Mutating an antibody Fv against ribosomal protein L25

The starting design was an antibody Fv directed at bacterial 50S ribosomal protein L25. All structures and binding outcomes here came from computer prediction, not measurement. Residues are numbered sequentially along each chain.

Target: MSENLVTIEAVVREQTGKEYARKLRKAGKIPANLMEKGKATSLELDPKWLGKAYKEGKKFNLTLNGETKLVVIKEVHLDAIKRMPLHVDLMYA

Starting design: VH: EVQLLESGGGLVQPGGSLRLSCAASGFTFSDYDMSWVRQAPGKGLEWVSAIDGGDGSTYYADSVKGRFTISRDNSKNTLYLQMNSLRDEDTAVYYCAKIHQYFFSVYFGDWGQGTLVTVSS VL: DIQMTQSPSSLSASVGDRVTITCQASQDIAWFVNWYQQRPGKAPKLLIFEADSLQTGVPSRFSGSGSGTDFTFTISSLQPEDIATYYCQQYEKSPDTFGQGTKLEIK

Folding the sequences together gives this model.
């Protein structure tokens, strides 16, 4: 684990779909996907520090279910006019 | 090769109207947000308006709200700017620009050559 | 709106010189700065994005640095074709705003 990287906590999201994603964004969160060993886990996380993580090497420490592991930002879906992140794809490093 | 070609500029009296067009080629037009950026003679750059490629949402600088309307026709690969109630301060070269996105980065990555709008009595 | 203040407003330099242009934002904009080149009579062209990332096809003599409110654009060895006006642009918060420009001339 890299002690100098951003740490972001995430929660597994049970609900998915367009309407739920809008509710998340109103609450200051965004949906995310985490690819691990042939499966994708649907998460939600606060995007506040994602920009910093991206600029510092596209990596951060993801905390999920009390465990912290290094992840890589693989893709960002951004509202390019409003400058708002809408969704992020992650993968274990 | 991305190409953007503006047209429709010219001389117009204050209070008049003009419609600018920007013909786009070399990319999938409907996939990209587009913008108008202007430059008054001898002055710097000023963002004017943008339109979302997906949902068609429109955005305007305060200086042009209520007077200018951005639109697009994806079937013709063409961006438009309808300019009404023109004022002397709207005199500028108007550039069509393609908005590029890379992760958190947003920039005007492709520009047309511009079309001159002159508002004068 | 976020104001971007460039310095100097104009400068002259010789071929081979190192040229530095600065841009100051009216508030913290992290690294959300682009730099554009506009040659006389031409449309602007993106050179630098994310404060310090070089656009594809742009010569390596161009570079950028900075974060927060203070940003620097550098040409390491000035060439004749670099005659242009250079603009910084913030994209942290809508509306996008540009510096007033720096006109660069060759002695």
């Amino acid at each position: 684990m890299s002690e100098n990287l951003v740490t972001i906590e995430a929660v597994v999201r049970e609900q998915t779909g367009k309407e739920y994603a809008r509710k998340l964004r109103k609450a200051g969160k965004i949906p995310a996907n985490l690819m691990e060993k042939g499966k994708a886990t649907s998460l939600e996380l606060d995007p506040k520090w994602l920009g910093k993580a991206y600029k510092e090497g596209k990596k951060f420490n993801l905390t999920l279910n009390g465990e912290t592991k290094l992840v890589v930002i693989k893709e960002v879906h951004l509202d390019a006019i409003k400058r708002m992140p809408l969704h992020v794809d992650l993968m274990y490093a | 090769e991305v190409q953007l070609l503006e047209s429709g500029g010219g001389l117009v009296q204050p209070g008049g109207s003009l419609r600018l067009s920007c013909a786009a080629s070399g990319f999938t037009f409907s996939d990209y947000d587009m913008s108008w950026v202007r430059q008054a003679p001898g002055k710097g750059l000023e963002w004017v308006s943008a339109i979302d490629g997906g949902d068609g949402s429109t955005y305007y600088a305060d200086s042009v709200k209520g007077r200018f309307t951005i639109s697009r026709d994806n079937s013709k690969n063409t961006l438009y700017l309808q300019m009404n109630s023109l004022r002397d301060e709207d005199t500028a070269v108007y550039y069509c620009a393609k908005i590029h996105q890379y992760f958190f980065s947003v920039y005007f990555g492709d520009w047309g050559q511009g079309t001159l709008v002159t508002v004068s009595s | 709106d976020i104001q971007m203040t460039q310095s100097p407003s104009s400068l002259s330099a010789s071929v081979g010189d190192r040229v530095t242009i600065t841009c100051q934002a009216s508030q913290d904009i992290a690294w959300f700065v682009n730099w554009y080149q506009q040659r006389p009579g031409k449309a602007p062209k993106l050179l630098i994005f994310e404060a310090d990332s070089l656009q594809t096809g742009v010569p390596s003599r161009f570079s950028g640095s900075g974060s927060g409110t203070d940003f620097t654009f550098t040409i390491s060895s000035l060439q004749p074709e670099d005659i242009a006006t250079y603009y910084c642009q913030q994209y942290e918060k809508s509306p996008d705003t540009f510096g007033q420009g720096t006109k660069l001339e060759i002695k």

Heavy-chain CDR-H3 lay between a target helix (L50 to K55) and strand (E75 to D79). Heavy-chain D33, A50 and Y59 surrounded target I81 in the following loop. Light-chain W31, E50 and D52 faced the helix, while light-chain Y91 and D96 bonded to target R83. Each mutant was made from, and compared with, the best design so far, called the reference.

1. Heavy-chain D33N (CDR-H1) and Y102W (CDR-H3) came first. D33 had rested against target I81, and Y102 had hydrogen-bonded to target K58. Predicted affinity fell sharply. The mutant could not be placed reliably on the target, so contacts offered no explanation.

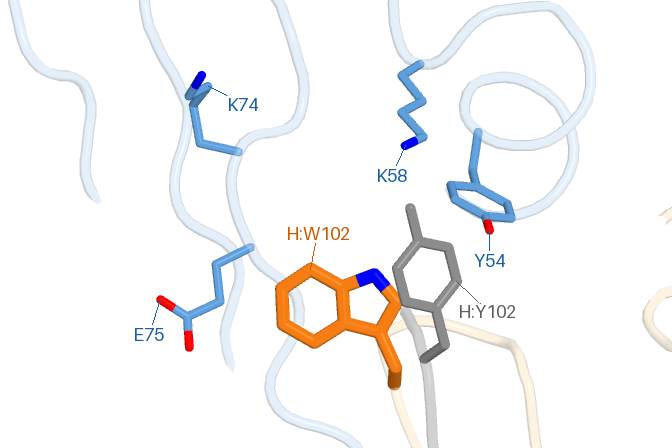
Heavy-chain Y102W overlaid on the reference pose near target Y54, K58, K74 and E75, with the old side chain gray, the new one orange and target residues blue. Only one of the repeated predictions is pictured each time, with dashes for its possible hydrogen bonds; the text goes by what most predictions agree on, which may be fewer bonds.

2. Heavy-chain D52N (CDR-H2) was paired with light-chain S53K (CDR-L2). D52 had sat near the similarly negative target D79, and S53 had grazed target K55. The predicted outcome was a gain, and this mutant became the reference. N52 brushed target I81, while K53 put a positive charge near target K55. Relief of the acid-acid repulsion seemed the likelier cause, though neither mutation was tested alone.

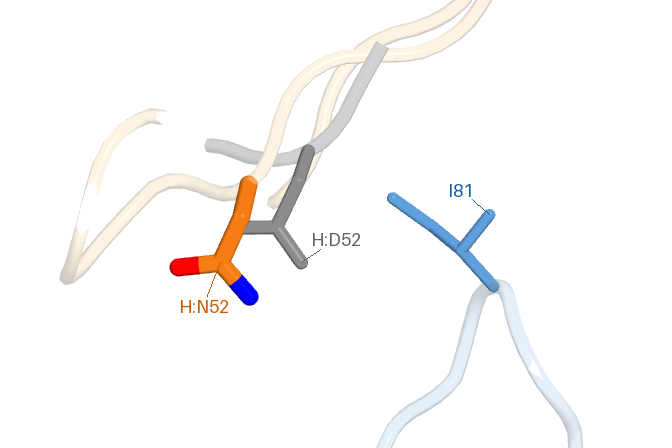
Heavy-chain D52N beside target I81.

3. Heavy-chain Q101H and Y102F altered CDR-H3. Q101 had hydrogen-bonded to the target V76 backbone and touched L78; Y102 had met target Y54 and bonded to K58. The modelled complex was less stable. H101 lay against target A80, and F102, lacking a hydroxyl, only skimmed Y54. Losing these hydrogen bonds probably hurt.

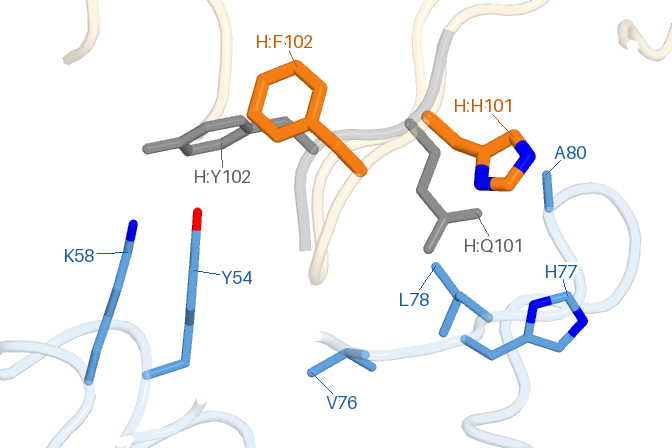
Heavy-chain Q101H and Y102F with target Y54, K58, V76, H77, L78 and A80.

4. Heavy-chain N52D and Q101H replaced an asparagine that brushed target I81 and the glutamine bonded to target V76. The pair appeared to impair predicted binding. H101 touched target L78 and A80 but again missed the backbone bond, and D52 faced target D79 once more. Either could have contributed.

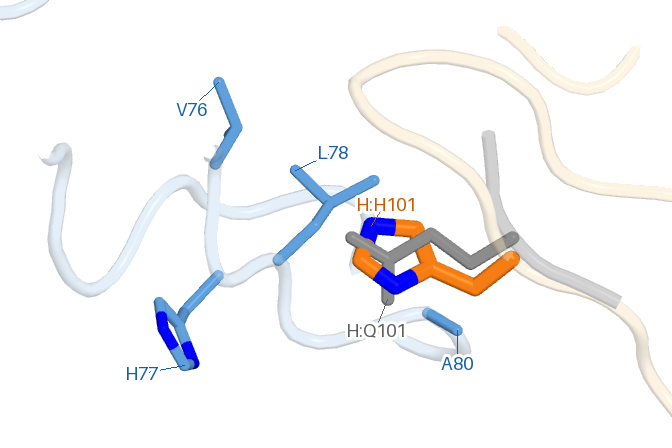
Heavy-chain Q101H with target V76, H77, L78 and A80.

5. Heavy-chain F103G came with light-chain D52E. F103 had covered target Y54, K58, I73 and K74, and D52 had formed a salt bridge with target K55. Predicted affinity went down. E52 kept the bridge, but G103 made only faint contact, and the bonds from heavy-chain Y102 to target K58 and light-chain E50 to target Y54 disappeared. Removing the ring with nothing to compensate may have loosened the site.

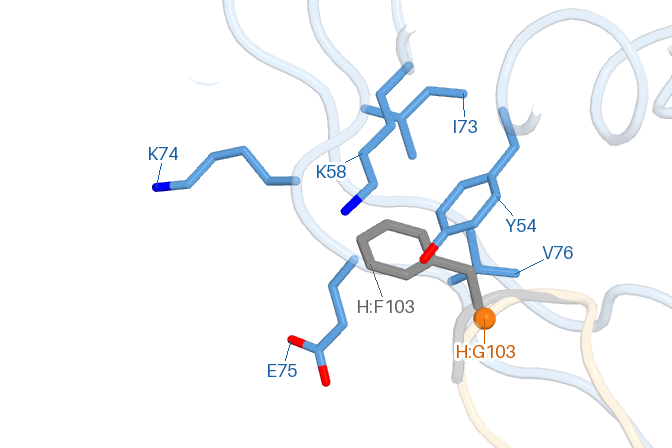
Heavy-chain F103G with target Y54, K58, I73, K74, E75 and V76.

6. Heavy-chain A50W and F104S changed an alanine against target I81 and a ring nestled among target L50, G51, Y54, V76 and P85. The computed outcome was a large loss. No dependable binding arrangement emerged. Tryptophan may have crowded I81, or serine may have left the hydrophobic patch uncovered.

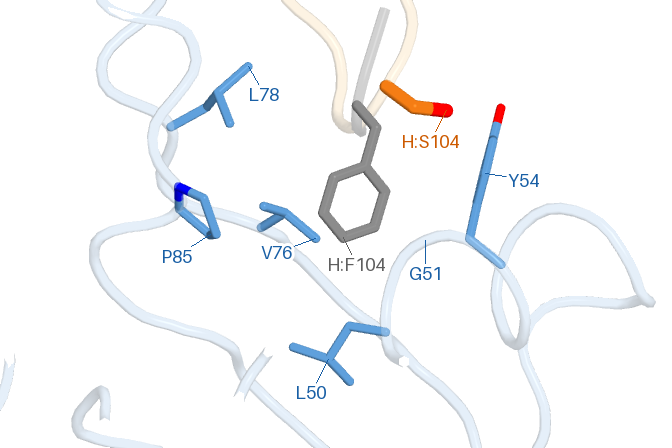
Heavy-chain F104S overlaid on the reference pose near target L50, G51, Y54, V76, L78 and P85.

7. Heavy-chain N52P and light-chain S94P (CDR-L3) replaced residues that had only grazed target I81. The modelled complex was more stable, and both prolines entered the reference. P52 settled against target I81, and P94 against target K82 and R83. Their rigid, nonpolar rings plausibly fitted this end of the site more snugly.

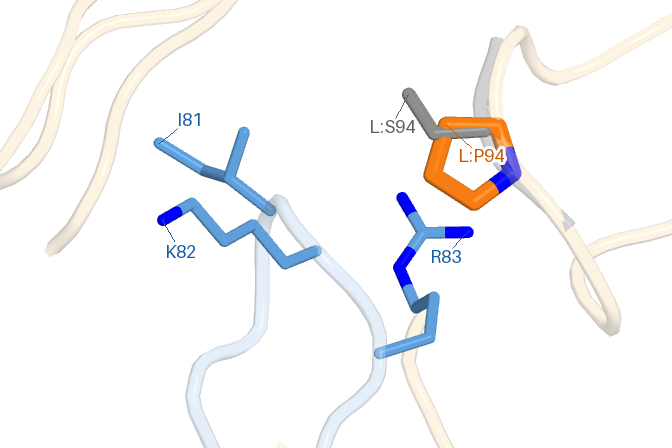
Light-chain S94P with target I81, K82 and R83.

8. Heavy-chain Y59F and light-chain Y91F each removed a hydroxyl. Y59 had leaned on target I81, and Y91 had bonded through its backbone to target R83. The mutations had no apparent effect on predicted binding, and the reference stood. Both contacts faded while light-chain W31 gained one with target Y54, suggesting that neither hydroxyl was essential.

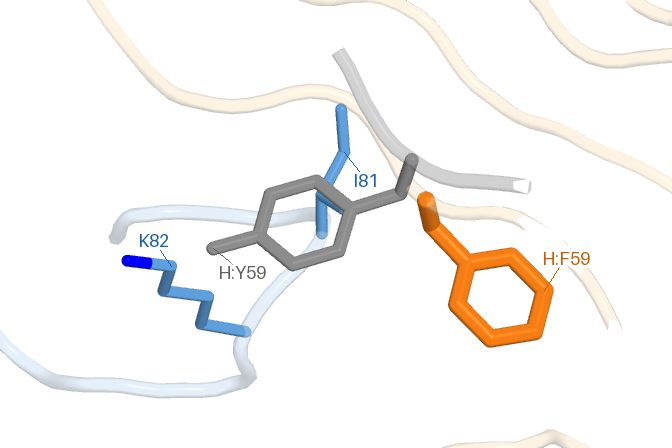
Heavy-chain Y59F with target I81 and K82.

9. Heavy-chain D55N accompanied light-chain E50Y. D55 had skimmed target K18; E50 had lain against target Y54 and hydrogen-bonded to it. Predicted affinity dropped steeply. N55 made no lasting contact. Y50 spread over target G51, Y54 and K55 and bonded to the G51 backbone, while light-chain W31 lost G51. The added contacts perhaps could not replace an acid bonded to Y54 on a lysine-rich helix.

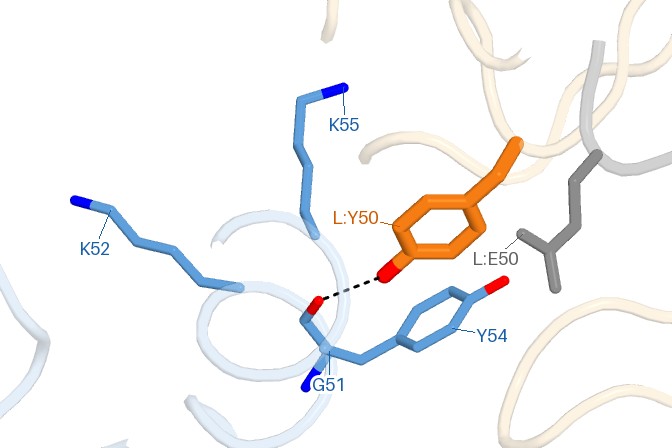
Light-chain E50Y with target G51, K52, Y54 and K55.

10. Heavy-chain F103R and light-chain E50Q replaced the ring spanning target Y54, K58, I73, K74 and V76, and the acid bonded to Y54. Against the reference, the prediction was a heavy loss. R103 formed a salt bridge with target E75 and bonded to the K74 backbone, but approached the positive K58. Q50 scarcely reached Y54. Both mutations added net positive charge near target lysines, a likely penalty.

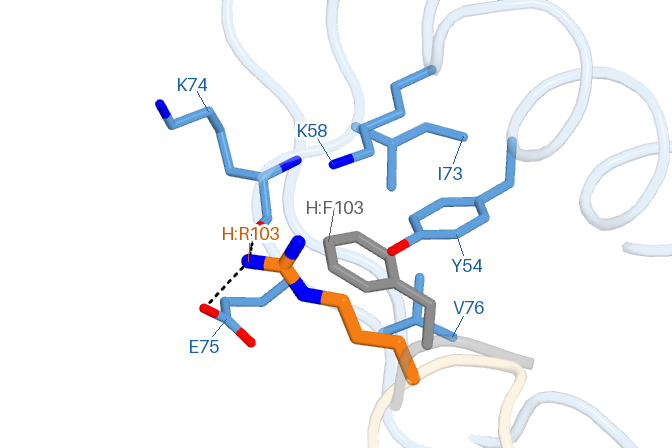
Heavy-chain F103R with target Y54, K58, I73, K74, E75 and V76.

11. Heavy-chain P52D and F104Y changed the proline against target I81 and the ring between the target's helix and strands. The modelled complex was about equally stable, so neither was kept. Y104 retained the old contacts, reached target L78 and bonded to the G51 backbone. D52 again neared target D79, so a benefit and a cost may have cancelled.

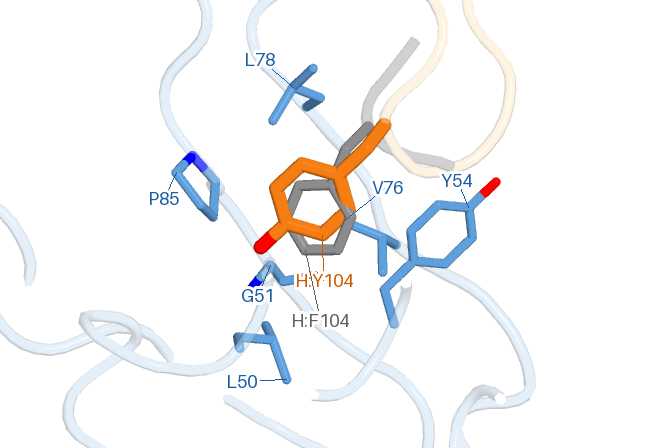
Heavy-chain F104Y with target L50, G51, Y54, V76, L78 and P85.

12. Heavy-chain I51W and V106D replaced an isoleucine that grazed target I81 and a valine resting on target A80 and R83. They appeared to impair predicted binding severely. The Fv adopted a different pose, with neither new residue holding the target. Aspartate may have been unsuited to valine's nonpolar seat, though the bulky tryptophan was also suspect.

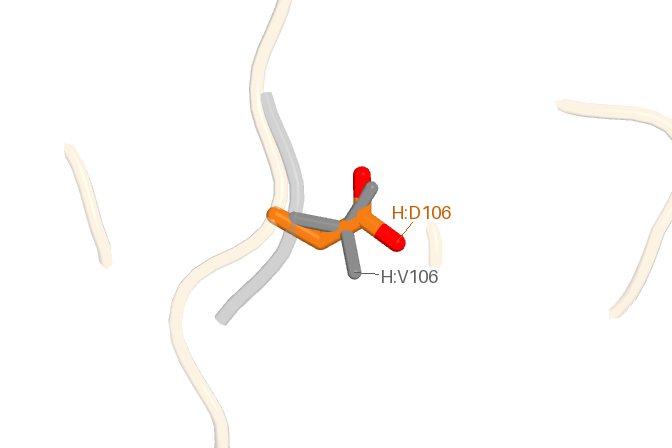
Heavy-chain V106D, with the reference binder overlaid on the new pose and no target residue near enough to draw.

13. Heavy-chain S57G and Y59F altered CDR-H2, where S57 had brushed target I81 and Y59 had pressed against it. Predicted affinity stayed about the same, and the reference was retained. Both new residues touched I81 lightly, again suggesting a tolerant edge of the interface.

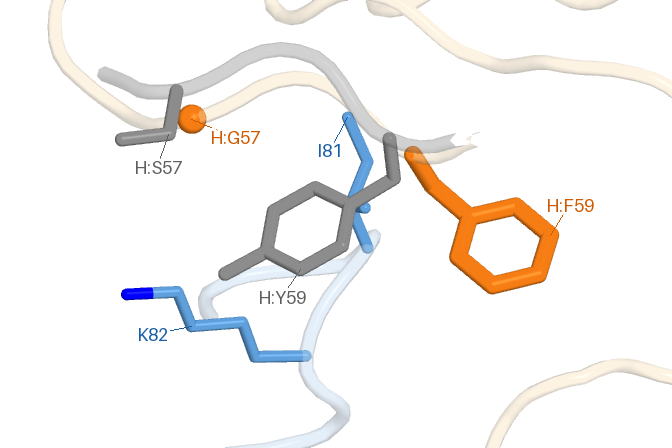
Heavy-chain Y59F and S57G with target I81 and K82.

14. Heavy-chain P52N and F103D replaced the proline on target I81 and the ring reaching from target Y54 to V76. The computed outcome was a gain, making this the reference. N52 only brushed I81. D103 kept contact with Y54 and hydrogen-bonded to the target V76 backbone, including through its own backbone, while heavy-chain Q101 gained target A80 and F104 gained L78. Bonding to the strand, with a negative charge near target lysines, probably outweighed the lost ring.

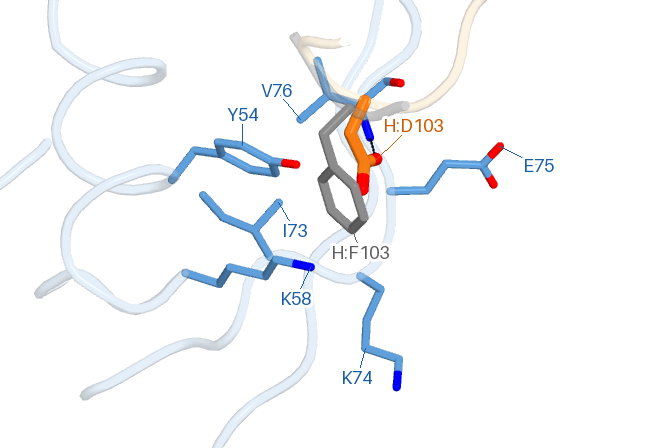
Heavy-chain F103D with target Y54, K58, I73, K74, E75 and V76.

15. Heavy-chain I51W returned, now with F104L. I51 had skimmed target I81, and F104 had covered target L50, G51, Y54, V76 and L78. The modelled complex was less stable. W51 still skimmed I81, but L104 reached only Y54 and V76, and heavy-chain D103 lost its backbone-to-backbone bond. Leucine was probably too small for the patch.

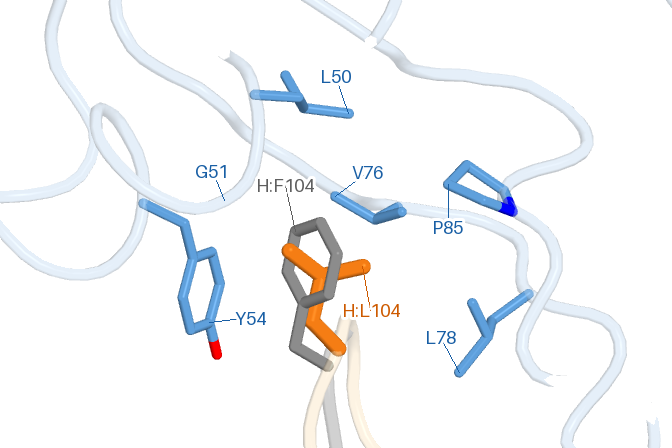
Heavy-chain F104L with target L50, G51, Y54, V76, L78 and P85.

16. Heavy-chain Q101Y and Y102F came next. Q101 had bonded to the target V76 backbone and touched L78 and A80; Y102 by now had no persistent contact. The pair appeared to weaken predicted binding. Y101 kept only A80, and F102 grazed target Y54. Heavy-chain D103 lost its backbone pairing and light-chain E50 its hold on Y54, suggesting that glutamine had helped position the loop.

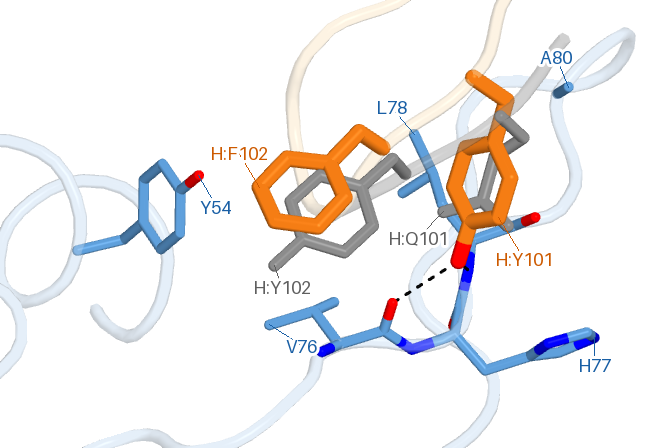
Heavy-chain Q101Y and Y102F with target Y54, V76, H77, L78 and A80.

17. Heavy-chain D103M was combined with light-chain W31Q (CDR-L1). D103 had touched target Y54 and bonded to V76, while W31 had lain over target G51 and K55. Predicted affinity declined. M103 contacted target Y54, I73, K74 and E75 without the backbone bonds, and Q31 kept only K55. Lost strand bonding or thinner helix coverage could explain the result.

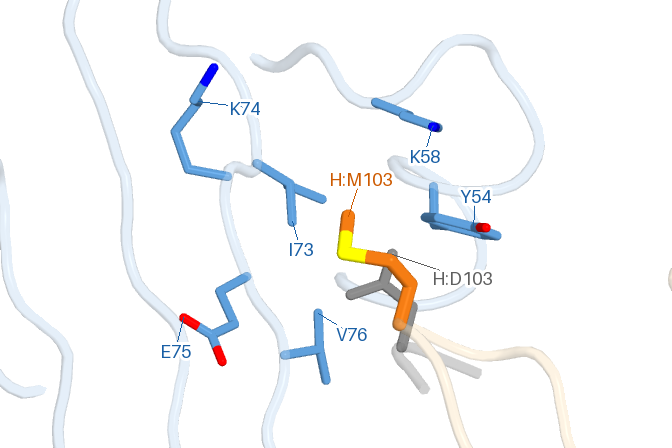
Heavy-chain D103M with target Y54, K58, I73, K74, E75 and V76.

18. Heavy-chain Y59W and light-chain E50Q changed the tyrosine against target I81 and K82 and the acid bonded to target Y54. The predicted outcome was a large loss. W59 kept only I81. Q50 left Y54, bonding instead through its backbone to target K55. Every mutant lacking light-chain E50 had fared much worse, implicating that acid, although it was never changed alone.

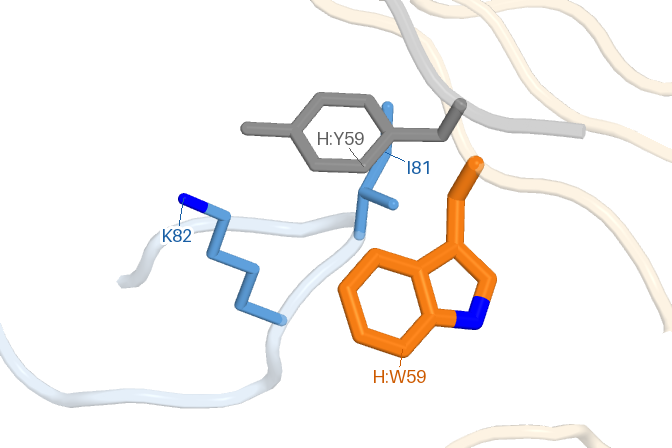
Heavy-chain Y59W with target I81 and K82.

The best design was mutant 14, predicted to bind far better than the start, with a confidently modelled interface. It carried heavy-chain D52N and F103D and light-chain S53K and S94P.

Final design: VH: EVQLLESGGGLVQPGGSLRLSCAASGFTFSDYDMSWVRQAPGKGLEWVSAINGGDGSTYYADSVKGRFTISRDNSKNTLYLQMNSLRDEDTAVYYCAKIHQYDFSVYFGDWGQGTLVTVSS VL: DIQMTQSPSSLSASVGDRVTITCQASQDIAWFVNWYQQRPGKAPKLLIFEADKLQTGVPSRFSGSGSGTDFTFTISSLQPEDIATYYCQQYEKPPDTFGQGTKLEIK

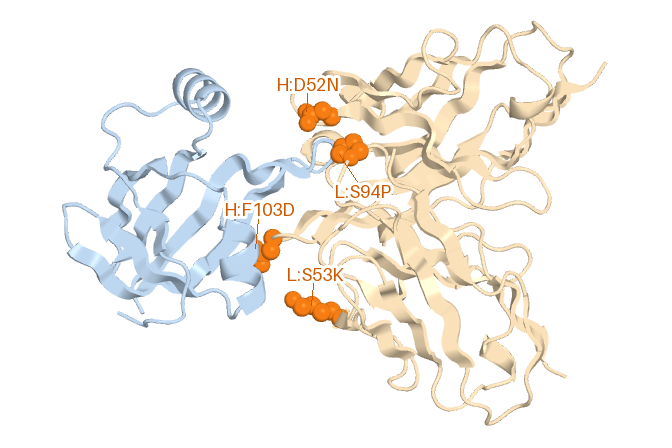
The final complex, with the target pale blue, the binder pale orange and side chains differing from the start as orange spheres.

With mutations tested only in pairs, individual roles remained inferences. The predictions favored a CDR-H3 with an aromatic ring at heavy-chain 104 over target L50, G51, Y54, V76 and L78, and with Q101 and D103 hydrogen-bonded to the target V76 backbone. Along the target helix, they favored light-chain E50 bonded to Y54 and light-chain W31 over G51 and K55. Around target A80 to R83, they favored compact nonpolar residues at heavy-chain 50 and 106, proline at light-chain 94, and a neutral residue at heavy-chain 52 near target D79. Heavy-chain 59 accepted tyrosine or phenylalanine, and light-chain D96, never varied, kept its salt bridge to target R83. The predictions argued against shrinking heavy-chain 104, placing rings at heavy-chain 101, adding tryptophans around target I81, and removing negative charge or adding arginine where the binder met target Y54 and its neighboring lysines.